Client: What is the target?

Consultant: It is a phage head closure protein from Hymenobacter, or possibly one domain of it. The site combines strands with neighbouring loops, including a long, proline-rich one.

Client: Here is the target sequence: MSNIGKRDRQIQLQAPAPAAQDAFGQPVGAPTYADQGTEFAQVIYPTAGQELVQAAQQTAVQPVQFVLRYRADVRPTWQIDFEGTLHLITAVTEIGRRQGLTLTTQRRG

And here is the starting binder, a 76-residue minibinder: SDEADAERIYREYSAEFRRENAELVAGLSDEEFEEVFRRAALNFVRWMRALGLPLNKDVMRHYIIDQFEVYLAKRQ

Backbone model:
């Protein structure tokens, strides 16, 4: 049973800002990100068996999960800055009826 | 190639996207929809490859929605 004390790691949520565009409406460069607030989260690392299979294939999928309070705005395409490492959010899963979120992520290097 | 992946996304997904997001794209002609979707798909593929990440459908869906929203905001 998790409690709020278990959500003691700090993360910064970031949403993609509108990309800069040239005169023809084409995006210029990679998306930029805007700060959407700091949250306290529980960090859940992948199991060792899953890491071994993915490492052997060299398709570095490390689906770190972050558990935090409910918010309605988080979507895939957002990212998390956690202790200086960026994680792209690939899935948002609601816990119960608006009791929390589990964010599935892929580490960006 | 990036272009081949974007073309596959258009062929396999654009109709589903248009149905799921009909209110968003209702004011666009077929040609306008196709142009924006193909451009968004190509930019999505390039973005994921720059990050070394797979082409996740949920990330793609929200990315393409965002691109249509940007386009529509400038059209007004």
């Amino acid at each position: 049973m998790s409690n709020i004390g278990k959500r003691d790691r700090q993360i910064q949520l970031q949403a993609p800002a509108p990309a800069a565009q040239d005169a023809f409406g084409q995006p210029v460069g990679a998306p930029t990100y805007a700060d959407q607030g700091t949250e306290f989260a529980q960090v859940i690392y992948p199991t060792a068996g899953q890491e071994l299979v993915q490492a052997a294939q060299q398709t570095a999928v490390q689906p770190v999960q972050f558990v935090l309070r409910y918010r309605a705005d988080v979507r895939p395409t957002w990212q998390i800055d956690f202790e200086g490492t960026l994680h792209l959010i690939t899935a948002v899963t609601e816990i119960g009826r608006r009791q929390g979120l589990t964010l599935t992520t892929q580490r960006r290097g | 190639s990036d272009e081949a992946d974007a073309e596959r996304i258009y062929r396999e997904y654009s109709a589903e996207f248009r149905r799921e997001n009909a209110e968003l794209v209702a004011g666009l002609s077929d040609e306008e929809f196709e142009e924006v979707f193909r451009r968004a798909a190509l930019n999505f593929v390039r973005w994921m490859r720059a990050l070394g990440l797979p082409l996740n459908k949920d990330v793609m869906r929200h990315y393409i929605i965002d691109q249509f929203e940007v386009y529509l905001a400038k059209r007004q």

Consultant: Its second and third helices, and the loop between them, face the site. All structures and binding effects here are predicted from computer models, not measured. Each mutant is compared with the template, meaning the best design so far.

Client: Does Trp47→Val reduce the binder's affinity for the target?

Consultant: Yes, predicted affinity falls sharply. Trp47, in the second helix, rests against the target's Pro31 and Leu88. With valine, no reliable bound arrangement emerges, perhaps because it is too short to bridge them.

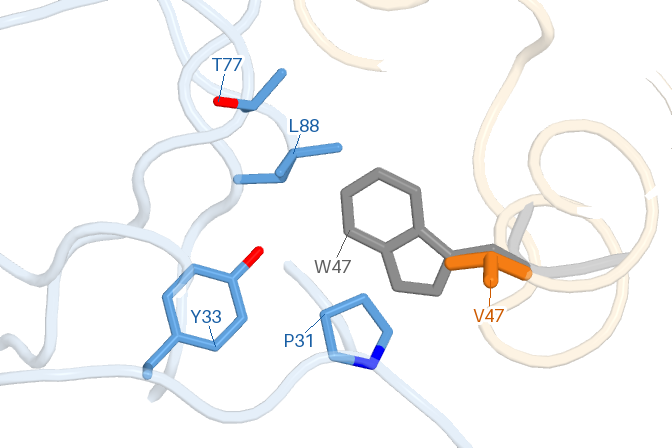
Trp47→Val laid onto the earlier design's pose, with the old side chain gray, the new one orange, and target residues including Pro31 and Leu88 blue. Only one of the repeated predictions is pictured each time, with dashes for its possible hydrogen bonds; the description keeps to bonds found in a majority of the models.

Client: Is Val59→Ile a gain-of-affinity substitution?

Consultant: No, it greatly reduces predicted affinity. Val59, in the third helix, nestles against the target's Thr77, Leu88 and Thr90. Isoleucine adds just one carbon, yet the complex becomes uncertain, suggesting little room to spare.

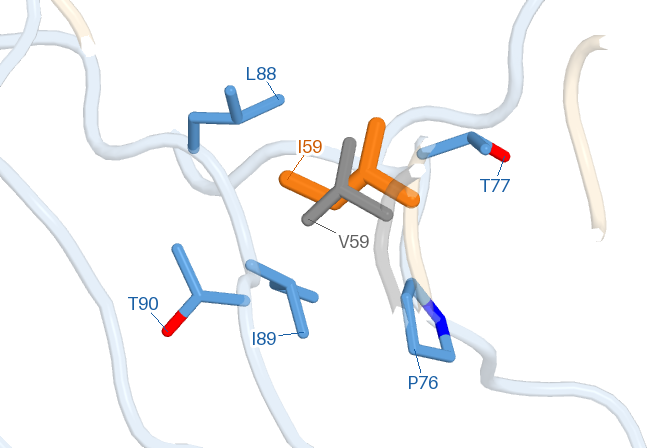
Val59→Ile beside the target's Thr77, Leu88 and Thr90.

Client: Does Leu53→Glu make this binder stickier?

Consultant: No, it is predicted to be much less sticky. Leu53, in the connecting loop, lies on the target's Leu88 and Gln106. Glutamate yields no dependable docking, possibly because it puts a charge against nonpolar Leu88.

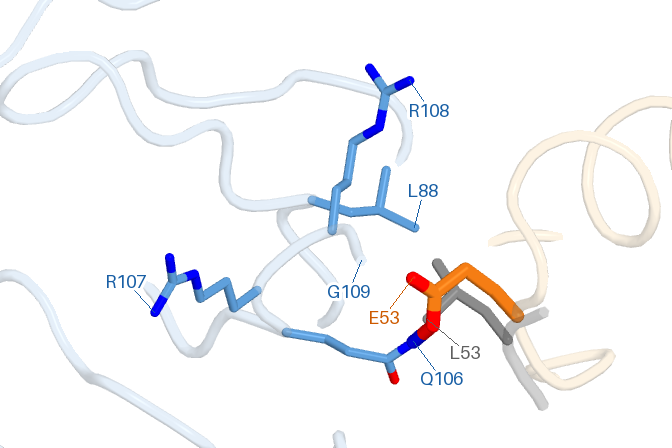
Leu53→Glu near the target's Leu88, Gln106 and Arg108.

Client: Does His62→Asp reduce affinity?

Consultant: Yes, the expected loss is large. His62, in the third helix, leans on the target's Pro76, and the mutant has no convincing binding mode. A short, charged side chain probably covers proline poorly, even with the target's positive Arg75 nearby.

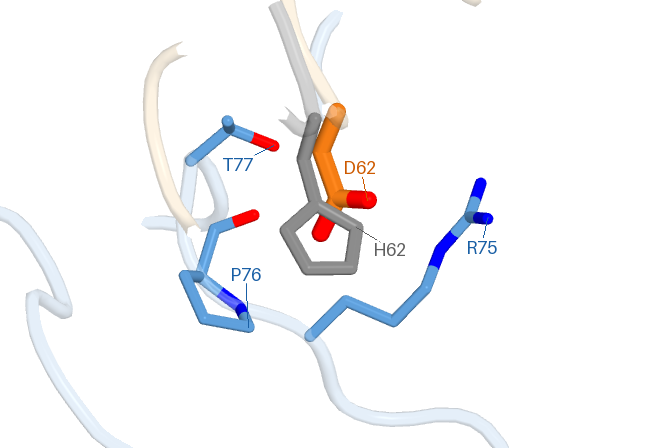
His62→Asp beside the target's Arg75, Pro76 and Thr77.

Client: Is Trp47→Gln a gain-of-affinity substitution?

Consultant: No, it lowers computed affinity. Glutamine keeps the contact with the target's Pro31 but gives up Leu88. The binder's Met48 also leaves Leu88, while its Leu51 picks up Pro31. Uncovering that hydrophobic leucine is a plausible cost.

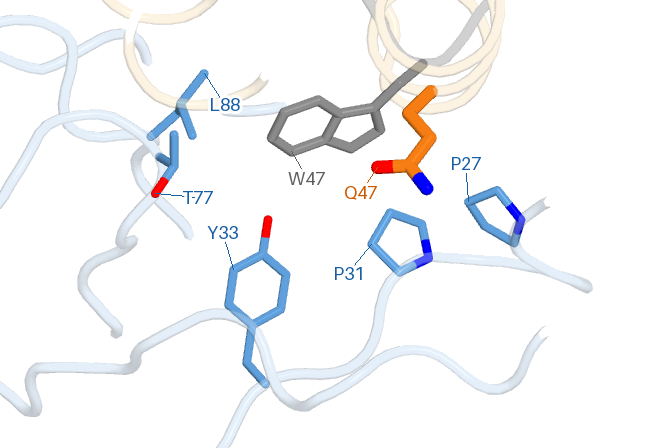
Trp47→Gln with the target's Pro31, Tyr33 and Leu88.

Client: Does Asp58→Gly make the binder stickier?

Consultant: No, it is about equally sticky in the prediction. Asp58, in the third helix, sits against the target's Pro76, which glycine only grazes. That contact apparently contributes little, and the template stays.

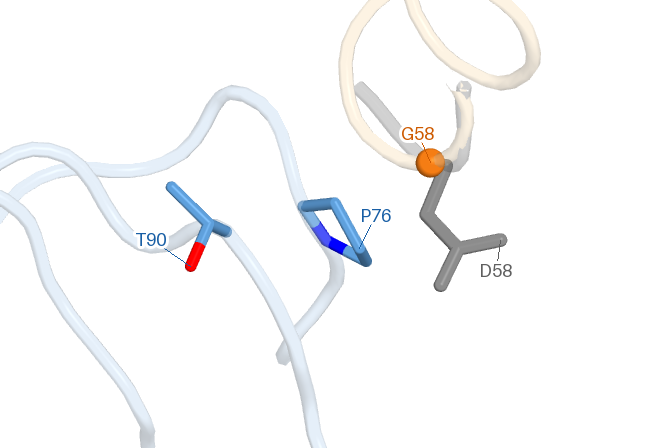
Asp58→Gly near the target's Pro76 and Thr90.

Client: Does Tyr63→Met reduce affinity?

Consultant: Yes, modelled affinity decreases. At this third-helix position, both side chains merely brush the target's Thr77, so the contacts don't explain the loss.

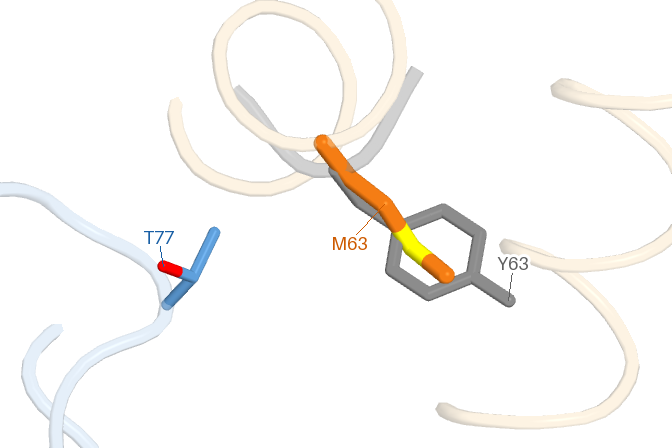
Tyr63→Met near the target's Thr77.

Client: Is Trp47→Thr a gain-of-affinity substitution?

Consultant: No, predicted affinity drops steeply. Where tryptophan spans the target's Pro31 and Leu88, threonine leaves the binder without a credible placement. Like valine, it is short and branches near the backbone, which also tends to suit helices poorly.

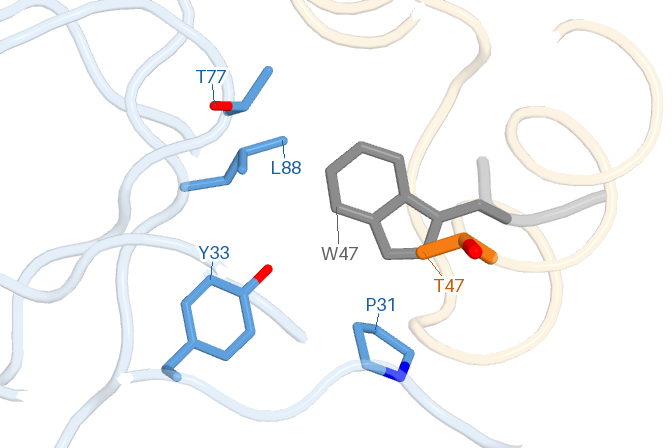
Trp47→Thr with the target's Pro31, Thr77 and Leu88.

Client: Does Leu53→Lys make it stickier?

Consultant: No, it should be far less sticky, by the prediction. Leucine's packing on the target's Leu88 and Gln106 again gives way to an uncertain complex. Since both charges fare badly, the position probably needs nonpolar character.

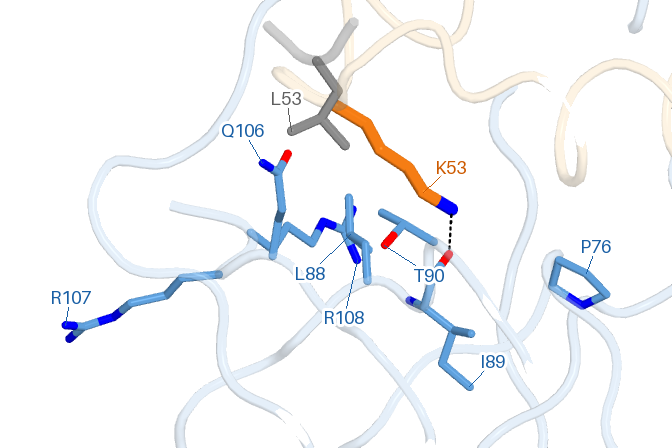
Leu53→Lys near the target's Leu88, Gln106 and Arg108.

Client: Do Asp58→Lys and Val59→Thr together reduce affinity?

Consultant: Yes, computed affinity falls heavily. The original residues touch the target's Pro76, Thr77, Leu88 and Thr90, whereas the mutant has no trustworthy fit. Threonine puts a hydroxyl into a seemingly snug spot and lysine reverses a charge, but their effects can't be separated.

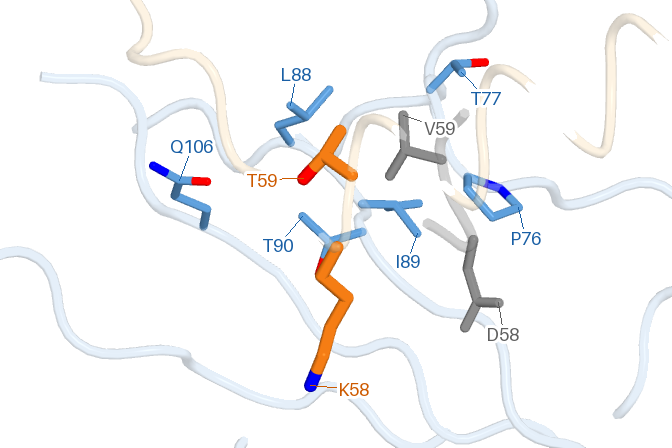
Asp58→Lys and Val59→Thr with the target's Pro76, Thr77, Leu88 and Thr90.

Client: Is Trp47→Tyr a gain-of-affinity substitution?

Consultant: No, it reduces expected affinity. Tyrosine keeps the target's Pro31, packs against and hydrogen-bonds to Tyr33, and bonds to the Thr77 backbone. The binder's Ala50 reaches Pro31 and its Leu51 reaches Leu88. But position 47 itself loses Leu88, and the additions apparently can't replace tryptophan's broad nonpolar face.

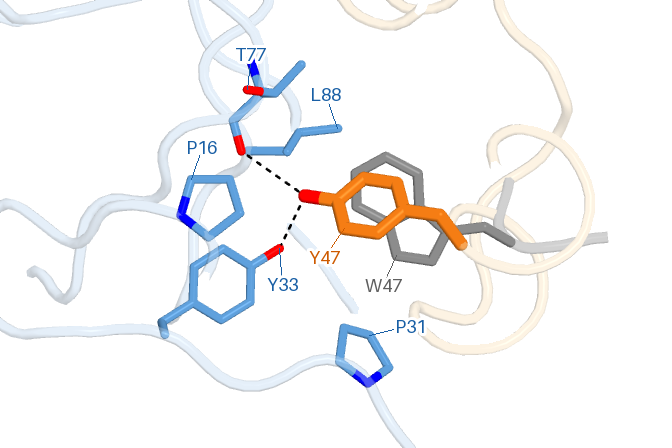
Trp47→Tyr among the target's Pro31, Tyr33, Thr77 and Leu88.

Client: Does Tyr63→Phe make the binder stickier?

Consultant: Yes, it is predicted to be stickier. Tyrosine hardly reaches the target's Thr77, while phenylalanine settles against Pro31, although the binder's Asp66 loses its salt bridge to the target's Arg75. Given methionine's result, the position seems to favor a ring, preferably without the hydroxyl. This mutant becomes the template.

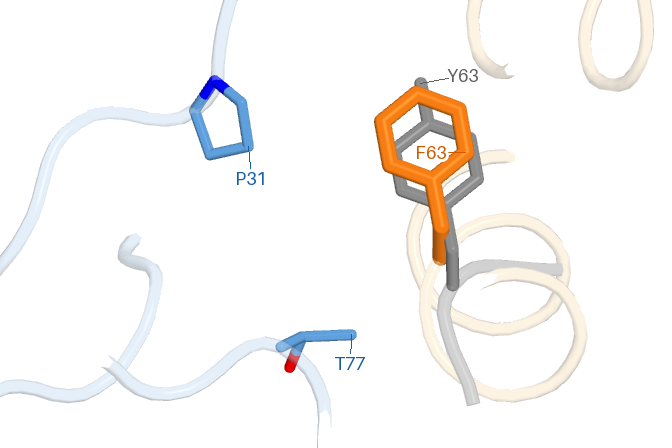
Tyr63→Phe with the target's Pro31 and Thr77.

Client: Do Leu51→Trp and Asp58→Asn together reduce affinity?

Consultant: No, modelled affinity increases. In the second helix, Leu51 touches only the target's Arg108, while tryptophan also covers Ala30 and Tyr33. Asn58 trades packing on Pro76 for a hydrogen bond to the target's Thr90 backbone. The binder's Val59 also regains Leu88, and its Lys74 regains a hydrogen bond to Gln21. Either mutation could be responsible, and both enter the template.

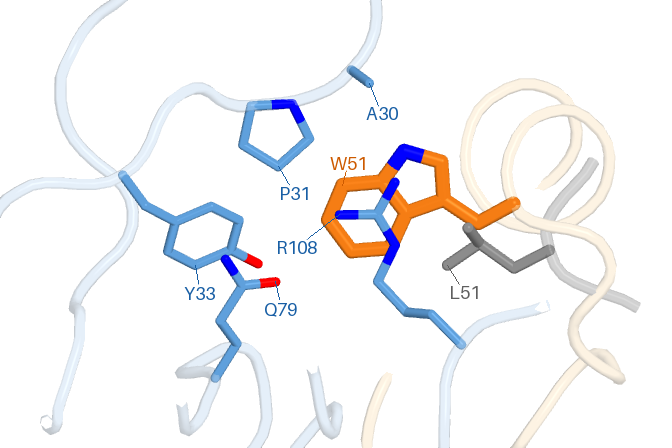
Leu51→Trp with the target's Ala30, Tyr33 and Arg108.

Client: Is Lys74→Arg a gain-of-affinity substitution?

Consultant: No, predicted affinity is essentially unchanged. Near the end of the third helix, lysine's hydrogen bond to the target's Gln21 is exchanged for arginine packing on Gly25. The trade looks even, so the template keeps lysine.

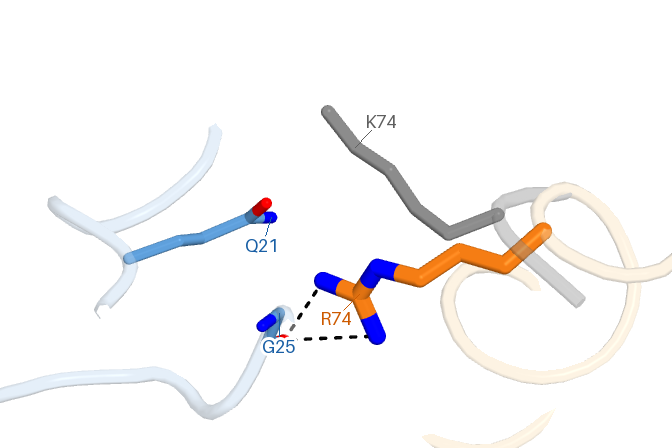
Lys74→Arg near the target's Gln21 and Gly25.

Client: Does Ala40→Phe make it stickier?

Consultant: Yes, the model has it stickier. Ala40, in the second helix, makes no lasting contact, but phenylalanine reaches the target's Pro27, and aromatic rings pair well with proline. The binder's Arg39 gains a hydrogen bond to Gln26, and its Val70 meets Gln21 and Pro27, suggesting a closer fit around that target loop. Phe40 joins the template.

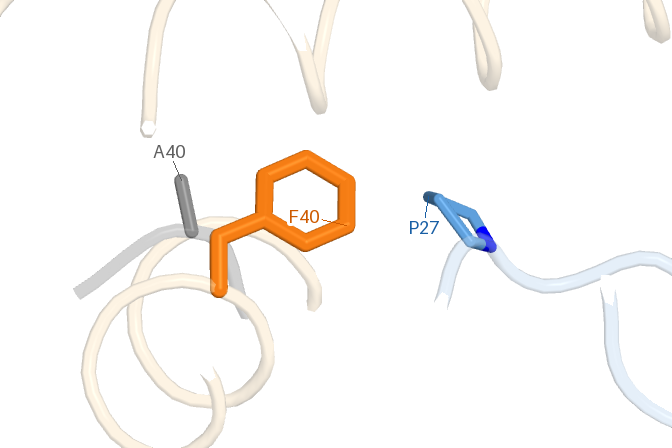
Ala40→Phe beside the target's Pro27.

Client: Do Phe44→Tyr and His62→Tyr together reduce affinity?

Consultant: Yes, predicted affinity is much lower. Position 44, in the second helix, has no stable target contact either way, and Tyr62 lies on the target's Arg75 and Pro76 as histidine does. The binder's Trp51 shifts from Tyr33 toward Gln79 and Leu88. These contacts don't readily explain so large a loss, and neither mutation can be singled out.

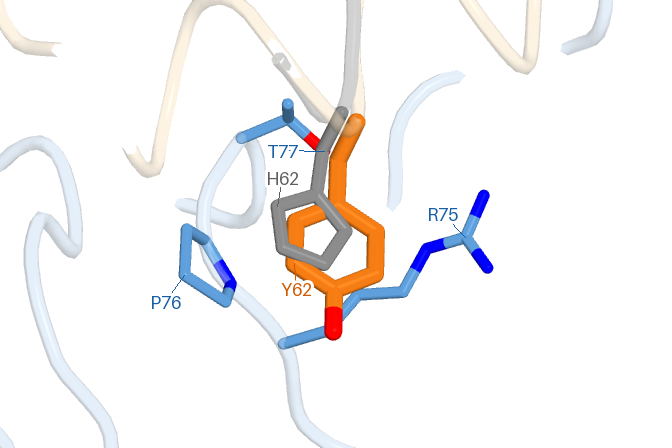
His62→Tyr with the target's Arg75, Pro76 and Thr77.

Client: Is Trp51→Asn a gain-of-affinity substitution?

Consultant: No, it cuts computed affinity severely. Asparagine holds on to the target's Arg108 but loses Tyr33. The binder's Trp47 also comes off Leu88, and its Tyr71 off Pro27. The large ring seems to support the wider interface, though this doesn't isolate its share of the earlier gain over leucine.

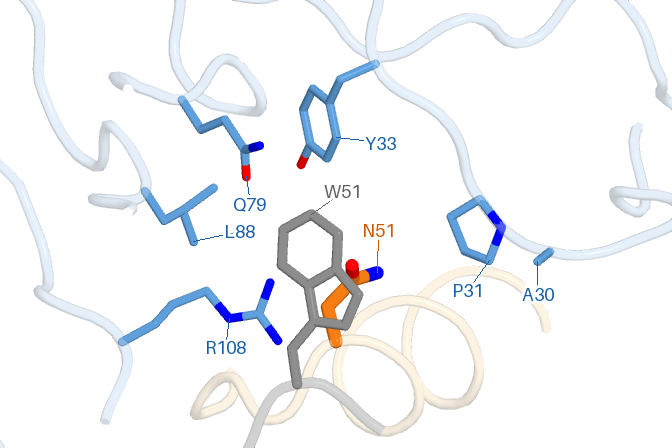
Trp51→Asn with the target's Tyr33, Leu88 and Arg108.

Client: Which design is best overall?

Consultant: The template carrying Ala40→Phe, Leu51→Trp, Asp58→Asn and Tyr63→Phe. It is predicted to bind far better than the starting design, with a confidently modelled interface.

Its sequence is: SDEADAERIYREYSAEFRRENAELVAGLSDEEFEEVFRRFALNFVRWMRAWGLPLNKNVMRHFIIDQFEVYLAKRQ

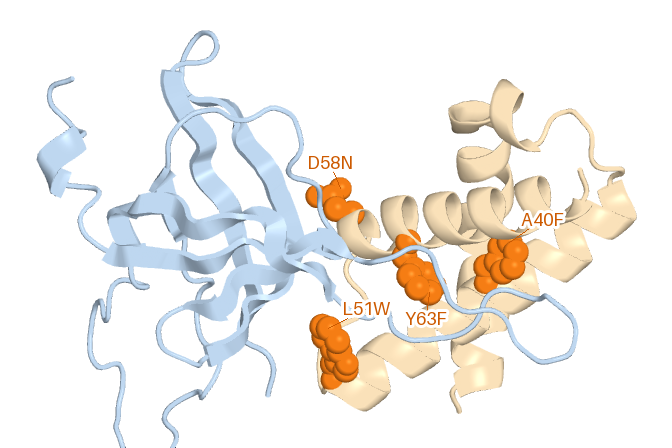
The whole final complex, with the target pale blue, the binder pale orange, and side chains that differ from the start as orange spheres.

Client: What does this target want from a binder?

Consultant: The predictions favor nonpolar cover for the target's Leu88, supplied by the binder's Trp47, Met48, Leu53 and Val59. Position 47 prefers tryptophan, which also reaches Pro31, position 53 prefers leucine to either charge, and position 59 prefers compact valine.

Around that core, they favor rings: Trp51 against the target's Tyr33 and Arg108, Phe40 against Pro27, and His62 against Arg75 and Pro76. Phenylalanine is preferred at 63, although its Pro31 contact doesn't persist in the final model. The binder's Arg39, Asn43 and Asn58 add hydrogen bonds to Gln26 and the backbones of Pro27 and Thr90, respectively. Positions 58 and 74 tolerate some change.

They argue against shrinking either tryptophan, charging position 53, enlarging Val59, or placing aspartate or methionine at 62 and 63, respectively. The pairings of Lys58 with Thr59 and Tyr44 with Tyr62 are also disfavored. Extra hydrogen bonds seem a poor exchange for nonpolar packing at the centre of this site.